# Minibinder design against an actinomycete GntR family regulator

Target, a GntR family transcriptional regulator from Actinomycetes, or possibly one domain of it: MHERHLSEELGVSRVPVREAILTLAAQGLITVKPRSGAFVRKLTRRDVAELFDVREALEPAIAAAAARARTEDDLAQLRAAINNASEAAACFDAPTGSRSNAEFHAALARASHHRRLQVIMEPLSLTIRRLFRTTIVGHDADLLRDHAEQLAAIEEQDVEWAGILARRHVIRTRERSLAMFTDEDGADAE

Starting design, a 64-residue minibinder: MSTEEEKENLLADAEDNAERIIDKYRRRRRDDDDDDDDDEEAVKKKARLAIAVFSALVNRYFSQ

Folding the sequences together gives this model.
């Protein structure tokens, strides 16, 4: 869809519409094609695979750093994310559940107190939320169990075990997530 | 997942994006205390427009 059509449909001038398009493209929510305009960008199997490559490389280091450096406030934030996800699952509130499970990973990154890892992982937070929105149904209990084990290792400051549990969690979640996507899911995406 | 669920998920992505933009502004603001209320309103207006633009694109995608 072109800027002019969006401007006419929304009753807003073209400059702020163009700025919104650029913002959405930078966040990965749309694709802009020079002659065709703006298009919704759905999460593809390749996006998921690449996200998990990064997560598998970095999340064990984040968990280990969190076990080393966590504060009581960090533990409270991690517990709150688990509790919110548990309540959402009990109420069959998938949108809240996906958000709360993604918040666990954001809280882990903050608990690491590792600025570089936090900066690297922050742009992926939207993609992680989008992933959980697609994949959490039917796996709530498995995710909650994995997160509770990770929290226990972090609370005990068991650095090596926290890293091992995080890696195991990413590997298990990767297999489940990729099973829900096919190459055909992204046929119209570029 | 149903077509209606997919549409709702995409619209929720827009709201999460807007929330992230506003949260990013608020974290930066803790380091600077100048005409921040006017600046925050401008950020909120941009976030609302981004939601409206994305919603229009989503609605068209599911109309094809």
């Amino acid at each position: 869809m072109h800027e002019r059509h969006l401007s006419e449909e929304l009753g807003v001038s073209r400059v702020p519409v163009r700025e919104a398009i650029l913002t959405l493209a930078a966040q990965g929510l749309i694709t802009v094609k020079p002659r065709s305009g703006a298009f919704v960008r759905k999460l593809t199997r390749r996006d998921v695979a690449e996200l998990f490559d990064v997560r598998e490389a970095l999340e064990p280091a984040i968990a280990a750093a969190a076990a080393r450096a966590r504060t009581e406030d960090d533990l409270a934030q991690l517990r709150a994310a688990i509790n919110n996800a548990s309540e959402a699952a009990a109420c069959f509130d998938a949108p809240t559940g996906s958000r709360s499970n993604a918040e666990f990973h954001a809280a882990l990154a903050r608990a690491s107190h590792h600025r570089r890892l936090q900066v690297i992982m922050e742009p992926l937070s939207l993609t992680i939320r989008r992933l959980f929105r697609t994949t959490i149904v039917g796996h709530d209990a498995d995710l909650l169990r994995d997160h509770a084990e990770q929290l226990a290792a972090i609370e005990e400051q068991d650095v090596e075990w926290a890293g091992i549990l995080a890696r195991r969690h990413v590997i298990r979640t990767r297999e489940r997530s990729l099973a829900m996507f096919t190459d055909e899911d992204g046929a119209d995406a570029e | 997942m149903s077509t209606e669920e997919e549409k709702e998920n995409l619209l929720a992505d827009a709201e999460d994006n807007a929330e992230r933009i506003i949260d990013k502004y608020r974290r930066r603001r803790r380091d600077d205390d100048d005409d921040d209320d006017d600046d925050e309103e401008a950020v909120k207006k941009k976030a609302r427009l981004a939601i409206a633009v994305f919603s229009a694109l989503v609605n068209r995608y599911f109309s094809q």

The site had two parts. The binder's first helix ran along a basic stretch of the target, including R99, R129, R130 and R133. Its second helix covered a largely hydrophobic surface formed by target L6, L10, L24, L29, I30 and V40. All structures and binding effects described here were computed, and none was measured.

Each candidate was compared with the incumbent, the best design up to that point, which was initially the starting design.

## 1. Candidate L10->A

The L10->A variant was predicted to bind less avidly than the incumbent. In the binder's first helix, leucine had rested against target V40, which the shorter alanine apparently could not reach. The salt bridge between binder R20 and target E122 also disappeared.

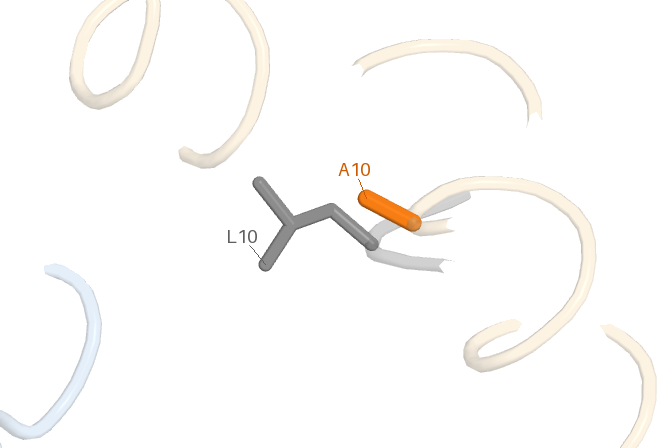
L10->A, with the old binder overlaid on the new pose and no target residue near enough to draw; close-ups show old side chains in gray, new ones in orange and target residues in blue. The close-ups each come from a single predicted structure, whose polar contacts are dashed; the text counts only contacts that most of the models share.

## 2. Candidate K46->E with Y61->L

The computed verdict on K46->E with Y61->L was reduced binding. Both edits lay in the second helix. Binder K46 had only grazed target E19, and glutamate found no lasting partner. Leucine at 61 touched target V40 but gave up tyrosine's hydrogen bond and packing with target K42, a plausible cost that the paired edits did not isolate.

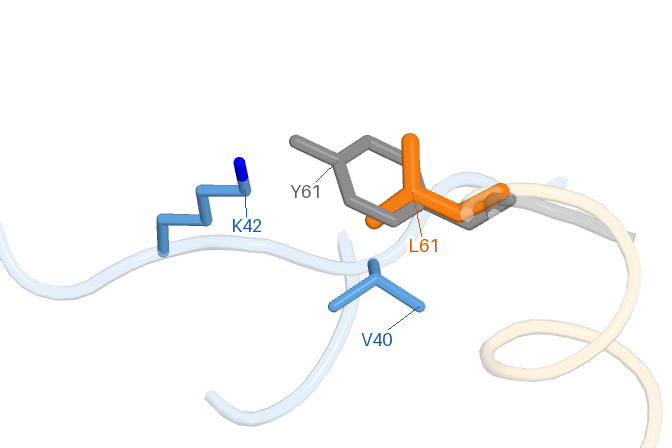
Y61->L beside target V40 and K42.

## 3. Candidate L10->I

For the L10->I variant, predicted binding deteriorated. Isoleucine is as hydrophobic as leucine but branches nearer the backbone, and it too lost target V40. Shape therefore seemed to matter here as well as hydrophobicity.

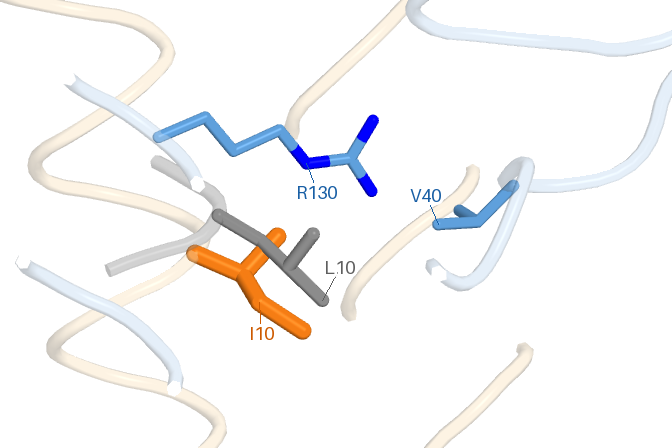
L10->I near target V40 and R130.

## 4. Candidate L10->F with A56->P

The variant combining L10->F and A56->P was expected to bind less avidly than the incumbent. Its placement was too uncertain for contacts to be read. Phenylalanine added bulk where leucine had met target V40, while proline, which lacks a backbone amide hydrogen, may have disrupted the second helix.

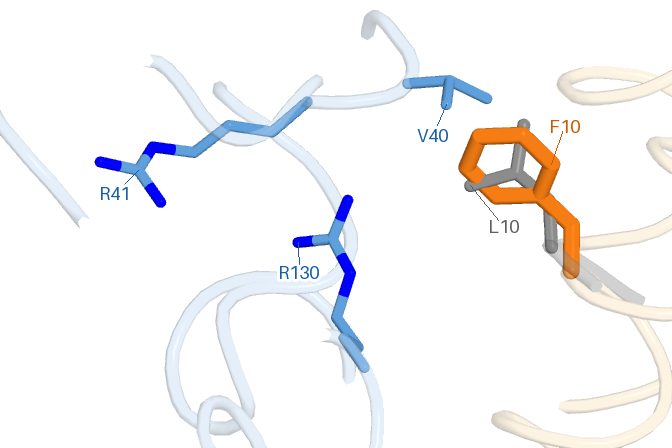
L10->F near target V40, R41 and R130.

## 5. Candidate E6->F with E19->Q

The modelled verdict on E6->F with E19->Q was reduced binding. In the first helix, binder E6 had formed a salt bridge with target K42, and binder E19 with target R99 and R129. Neither neutral replacement held a contact, suggesting that at least one of these charges was useful.

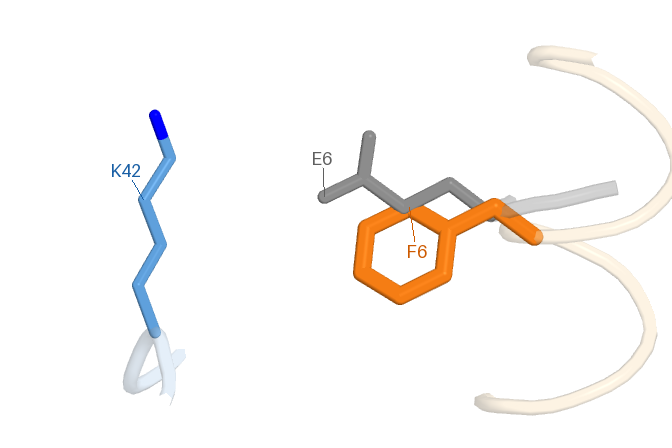
E6->F near target K42.

## 6. Candidate L10->Y with A56->D

With L10->Y and A56->D, predicted binding deteriorated. Tyrosine preserved the contact with target V40. Aspartate reached target L6 but brought a negative charge near target E9, where alanine had made only glancing contact. Repulsion was a possible cause, although the tyrosine could also have contributed.

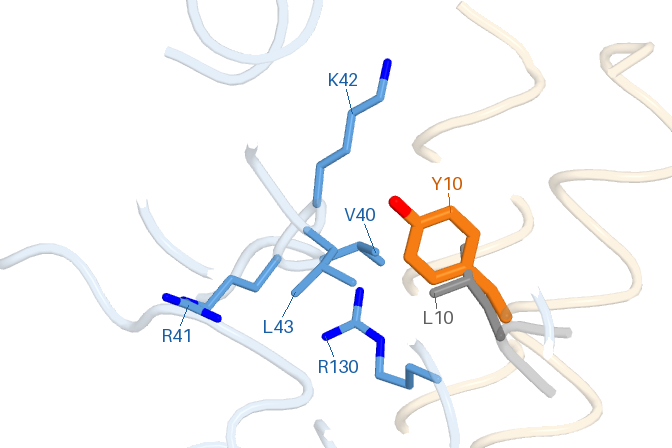
L10->Y among target V40, R41, K42, L43 and R130.

## 7. Candidate E6->D with V53->I

The variant carrying E6->D and V53->I was predicted to bind less avidly than the incumbent. Aspartate kept the salt bridge to target K42 but lost the accompanying packing, and binder Y61 lost its hydrogen bond to that lysine. In the second helix, isoleucine retained target L6, L10 and L24 while exchanging A20 for V17. Either conservative edit could have disturbed the fit.

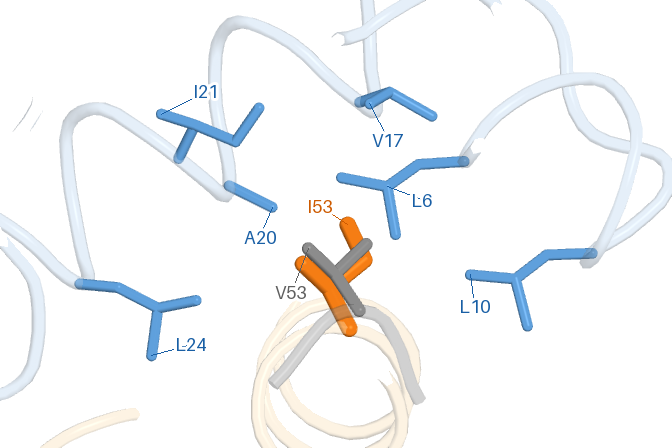
V53->I among target L6, L10, V17, A20, I21 and L24.

## 8. Candidate F54->W with R60->I

The computed verdict on F54->W with R60->I was greatly reduced binding, and no reliable pose emerged. In the second helix, F54 had nestled among target L24, L29, I30 and V40, while R60 had lain against target M1. Tryptophan may have been too large for that hydrophobic patch, but its effect was not separated from the isoleucine's.

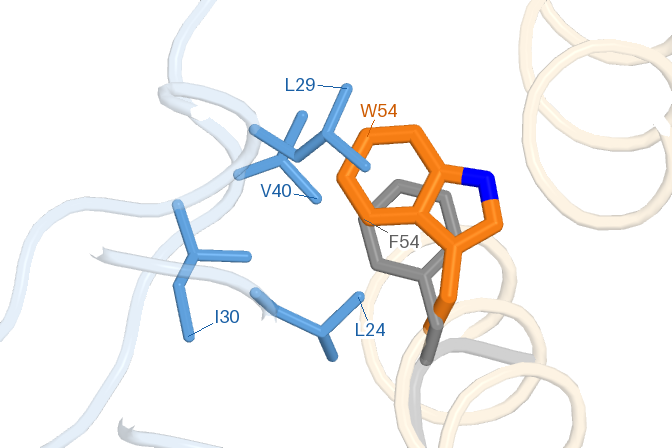
F54->W beside target L24, L29, I30 and V40.

## 9. Candidate R20->L

For the R20->L variant, predicted binding improved greatly. In the first helix, arginine had made a hydrogen bond to target Q27 and a salt bridge to E122, and had touched L126. Leucine surrendered the polar interactions and settled against target S125, L126 and R129, while binder K24 came into contact with target E122.

Polar bonds must repay the cost of removing water from their partners, so a compact hydrophobic residue may have suited this spot better. The edit also removed a positive charge near the target's arginines. This candidate became the incumbent, and later candidates carried L20.

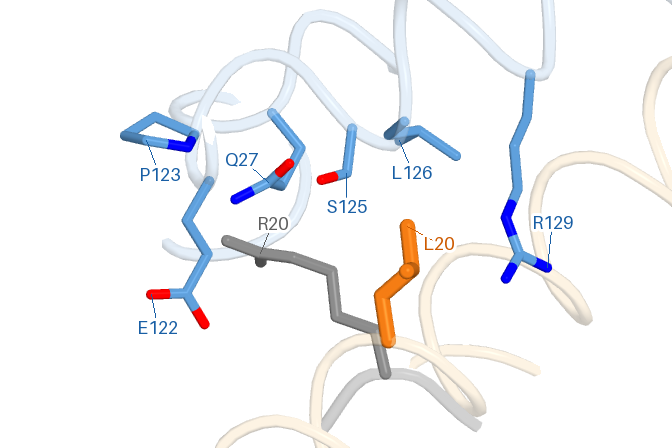
R20->L among target Q27, E122, S125, L126 and R129.

## 10. Candidate L10->K with A12->F

The variant with L10->K and A12->F was expected to bind far less avidly than the incumbent, and could not be placed reliably. Lysine introduced charge where leucine had met target V40, and phenylalanine added bulk where alanine had adjoined target R133. Either could have been responsible.

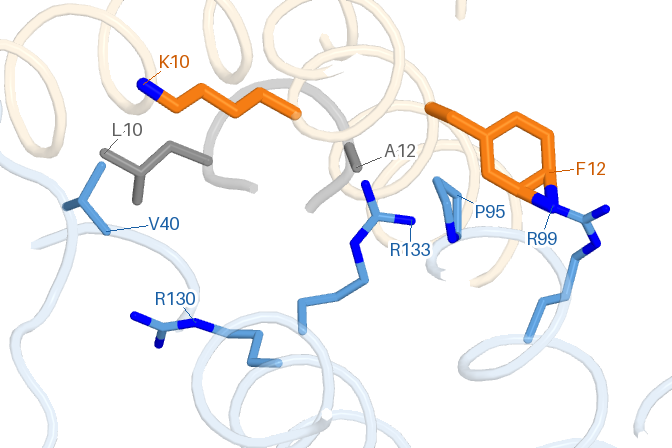
L10->K and A12->F near target V40, R99, R130 and R133.

## 11. Candidate D31->E

The modelled verdict on D31->E was essentially unchanged binding. Neither acid engaged the target persistently from this first-helix position, which probably explained its tolerance. The incumbent was retained.

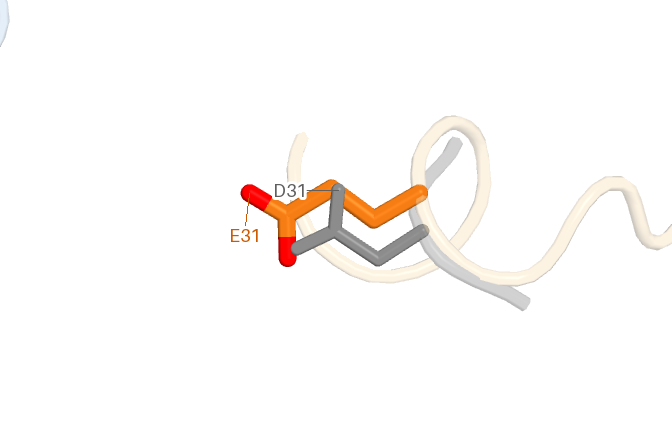
D31->E, with the old binder overlaid on the new pose and no target residue near enough to draw.

## 12. Candidate N9->F

For the N9->F variant, predicted binding deteriorated sharply. Phenylalanine kept asparagine's contact with target R133 and added T134. Further along the first helix, however, binder E19 lost its salt bridge to target R129 and binder K24 left target E122. The ring may have gained local contact by displacing the helix.

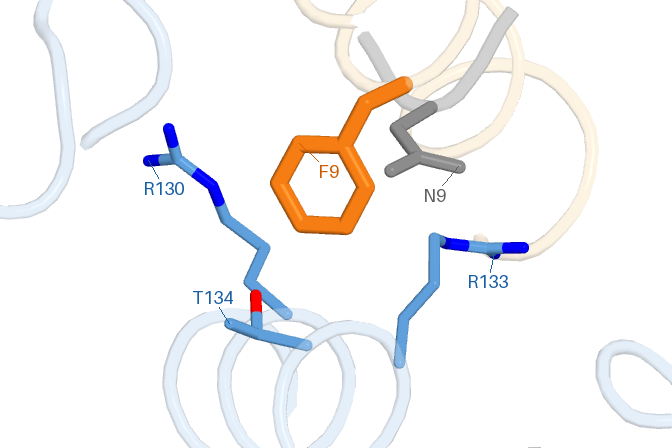
N9->F beside target R130, R133 and T134.

## 13. Candidate R27->Q

The R27->Q variant was predicted to bind about as well as the incumbent. Binder R27, in the first helix, had sat near the similarly charged target R110, whereas glutamine had no lasting partner. Any repulsion had apparently cost little, and the edit was not kept.

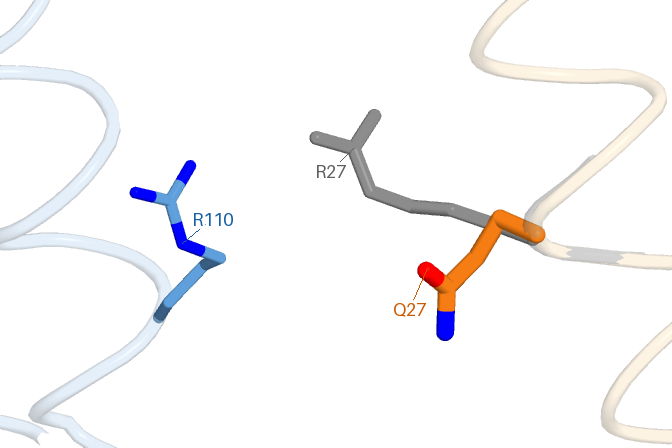
R27->Q near target R110.

## 14. Candidate D16->Q

The computed verdict on D16->Q was greatly reduced binding. In the first helix, aspartate had formed salt bridges with target R129 and R133. Glutamine touched target L126 and R129 but could not replace the charge pairing, and binder L20 lost target S125 and R129. The acid appeared to anchor this part of the helix.

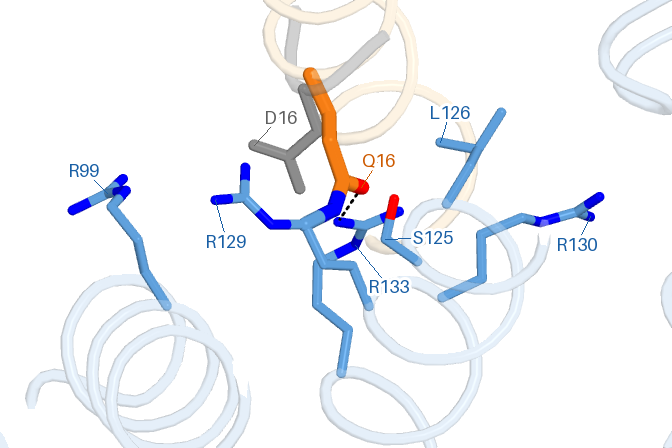
D16->Q among target R99, L126, R129, R130 and R133.

## 15. Candidate K46->Q with A56->V

With K46->Q and A56->V, predicted binding improved. Both second-helix positions had previously only brushed the target. Glutamine formed a hydrogen bond to the backbone of target P16, and valine fitted against target M1, L6, E9 and L10. Valine plausibly filled spare room without aspartate's charge or proline's backbone constraint, though neither edit could be credited alone. Both were carried forward in the new incumbent.

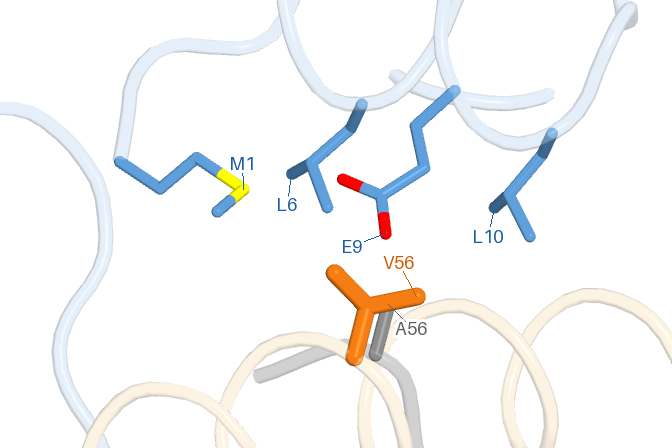
A56->V against target M1, L6, E9 and L10.

## 16. Candidate A12->E with A50->T

The variant combining A12->E and A50->T was expected to bind less avidly than the incumbent. Glutamate gained a salt bridge to target R133, but binder D16 lost its bridge to target R99. In the second helix, threonine kept alanine's contact with target L24, perhaps placing a hydroxyl unfavorably beside it. The contacts did not settle the cause.

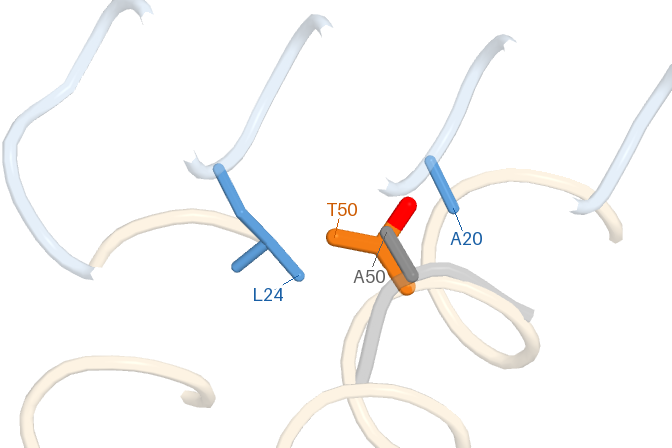
A50->T beside target A20 and L24.

## 17. Candidate K24->H

The modelled verdict on K24->H was greatly reduced binding. In the first helix, lysine had lain against target E122, whereas histidine turned to target T23 and formed a hydrogen bond. Binder L20 lost target S125, and binder Y61 lost its hydrogen bond to target K42. The new bond may have come with a less favorable seating of the binder.

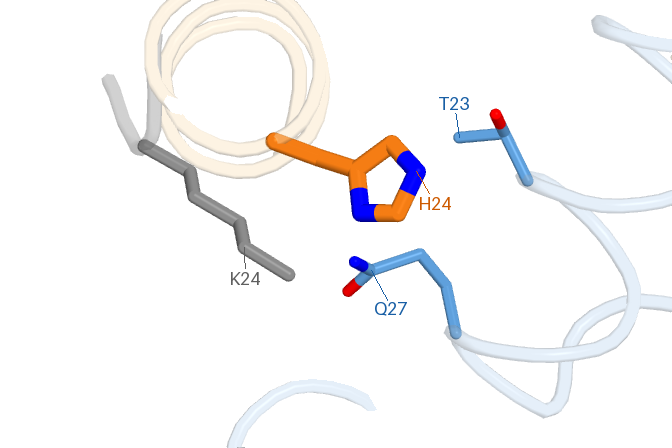
K24->H near target T23 and Q27, with the old binder overlaid on the new pose.

## What the predictions favored

The best design carried R20->L, K46->Q and A56->V. Its interface was modelled with confidence, and it was predicted to bind far better than the starting design.

Final design: MSTEEEKENLLADAEDNAELIIDKYRRRRRDDDDDDDDDEEAVKKQARLAIAVFSVLVNRYFSQ

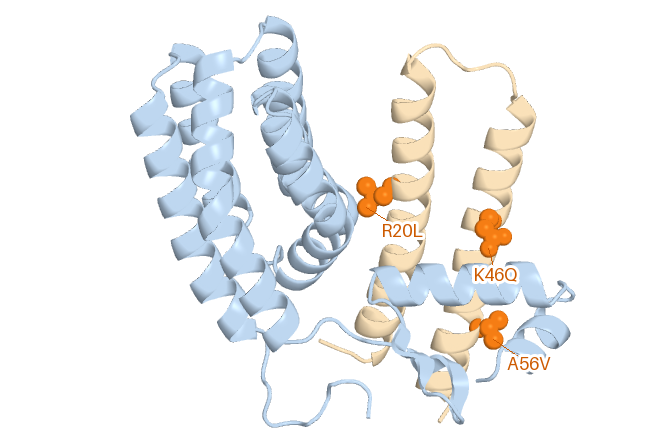
The final complex, with the target in pale blue, the binder in pale orange and side chains that differ from the start as orange spheres.

Along the binder's first helix, the predictions favored acids facing the target's basic residues, most clearly D16 against R99, R129 and R133. Binder E6 and E19 had support only from paired edits, and D13 formed salt bridges but was never varied. Leucine was preferred to arginine at 20, beside target L126, and to alanine or isoleucine at 10, beside target V40. Lysine was preferred to histidine at 24, near target E122.

On the second helix, the favored design set hydrophobic A50, V53, F54, V56 and L57 against the target's nonpolar surface, flanked by hydrogen bonds from Q46 and Y61. Evidence for individual residues here was less direct, because every edit to this helix had a partner.

The predictions argued against neutralizing binder D16 or placing phenylalanine at 9 and, more tentatively, against extra bulk at 12 or 54 and aspartate or proline at 56. The edits at 27 and 31 mattered little. A new contact did not help when established ones were lost with it.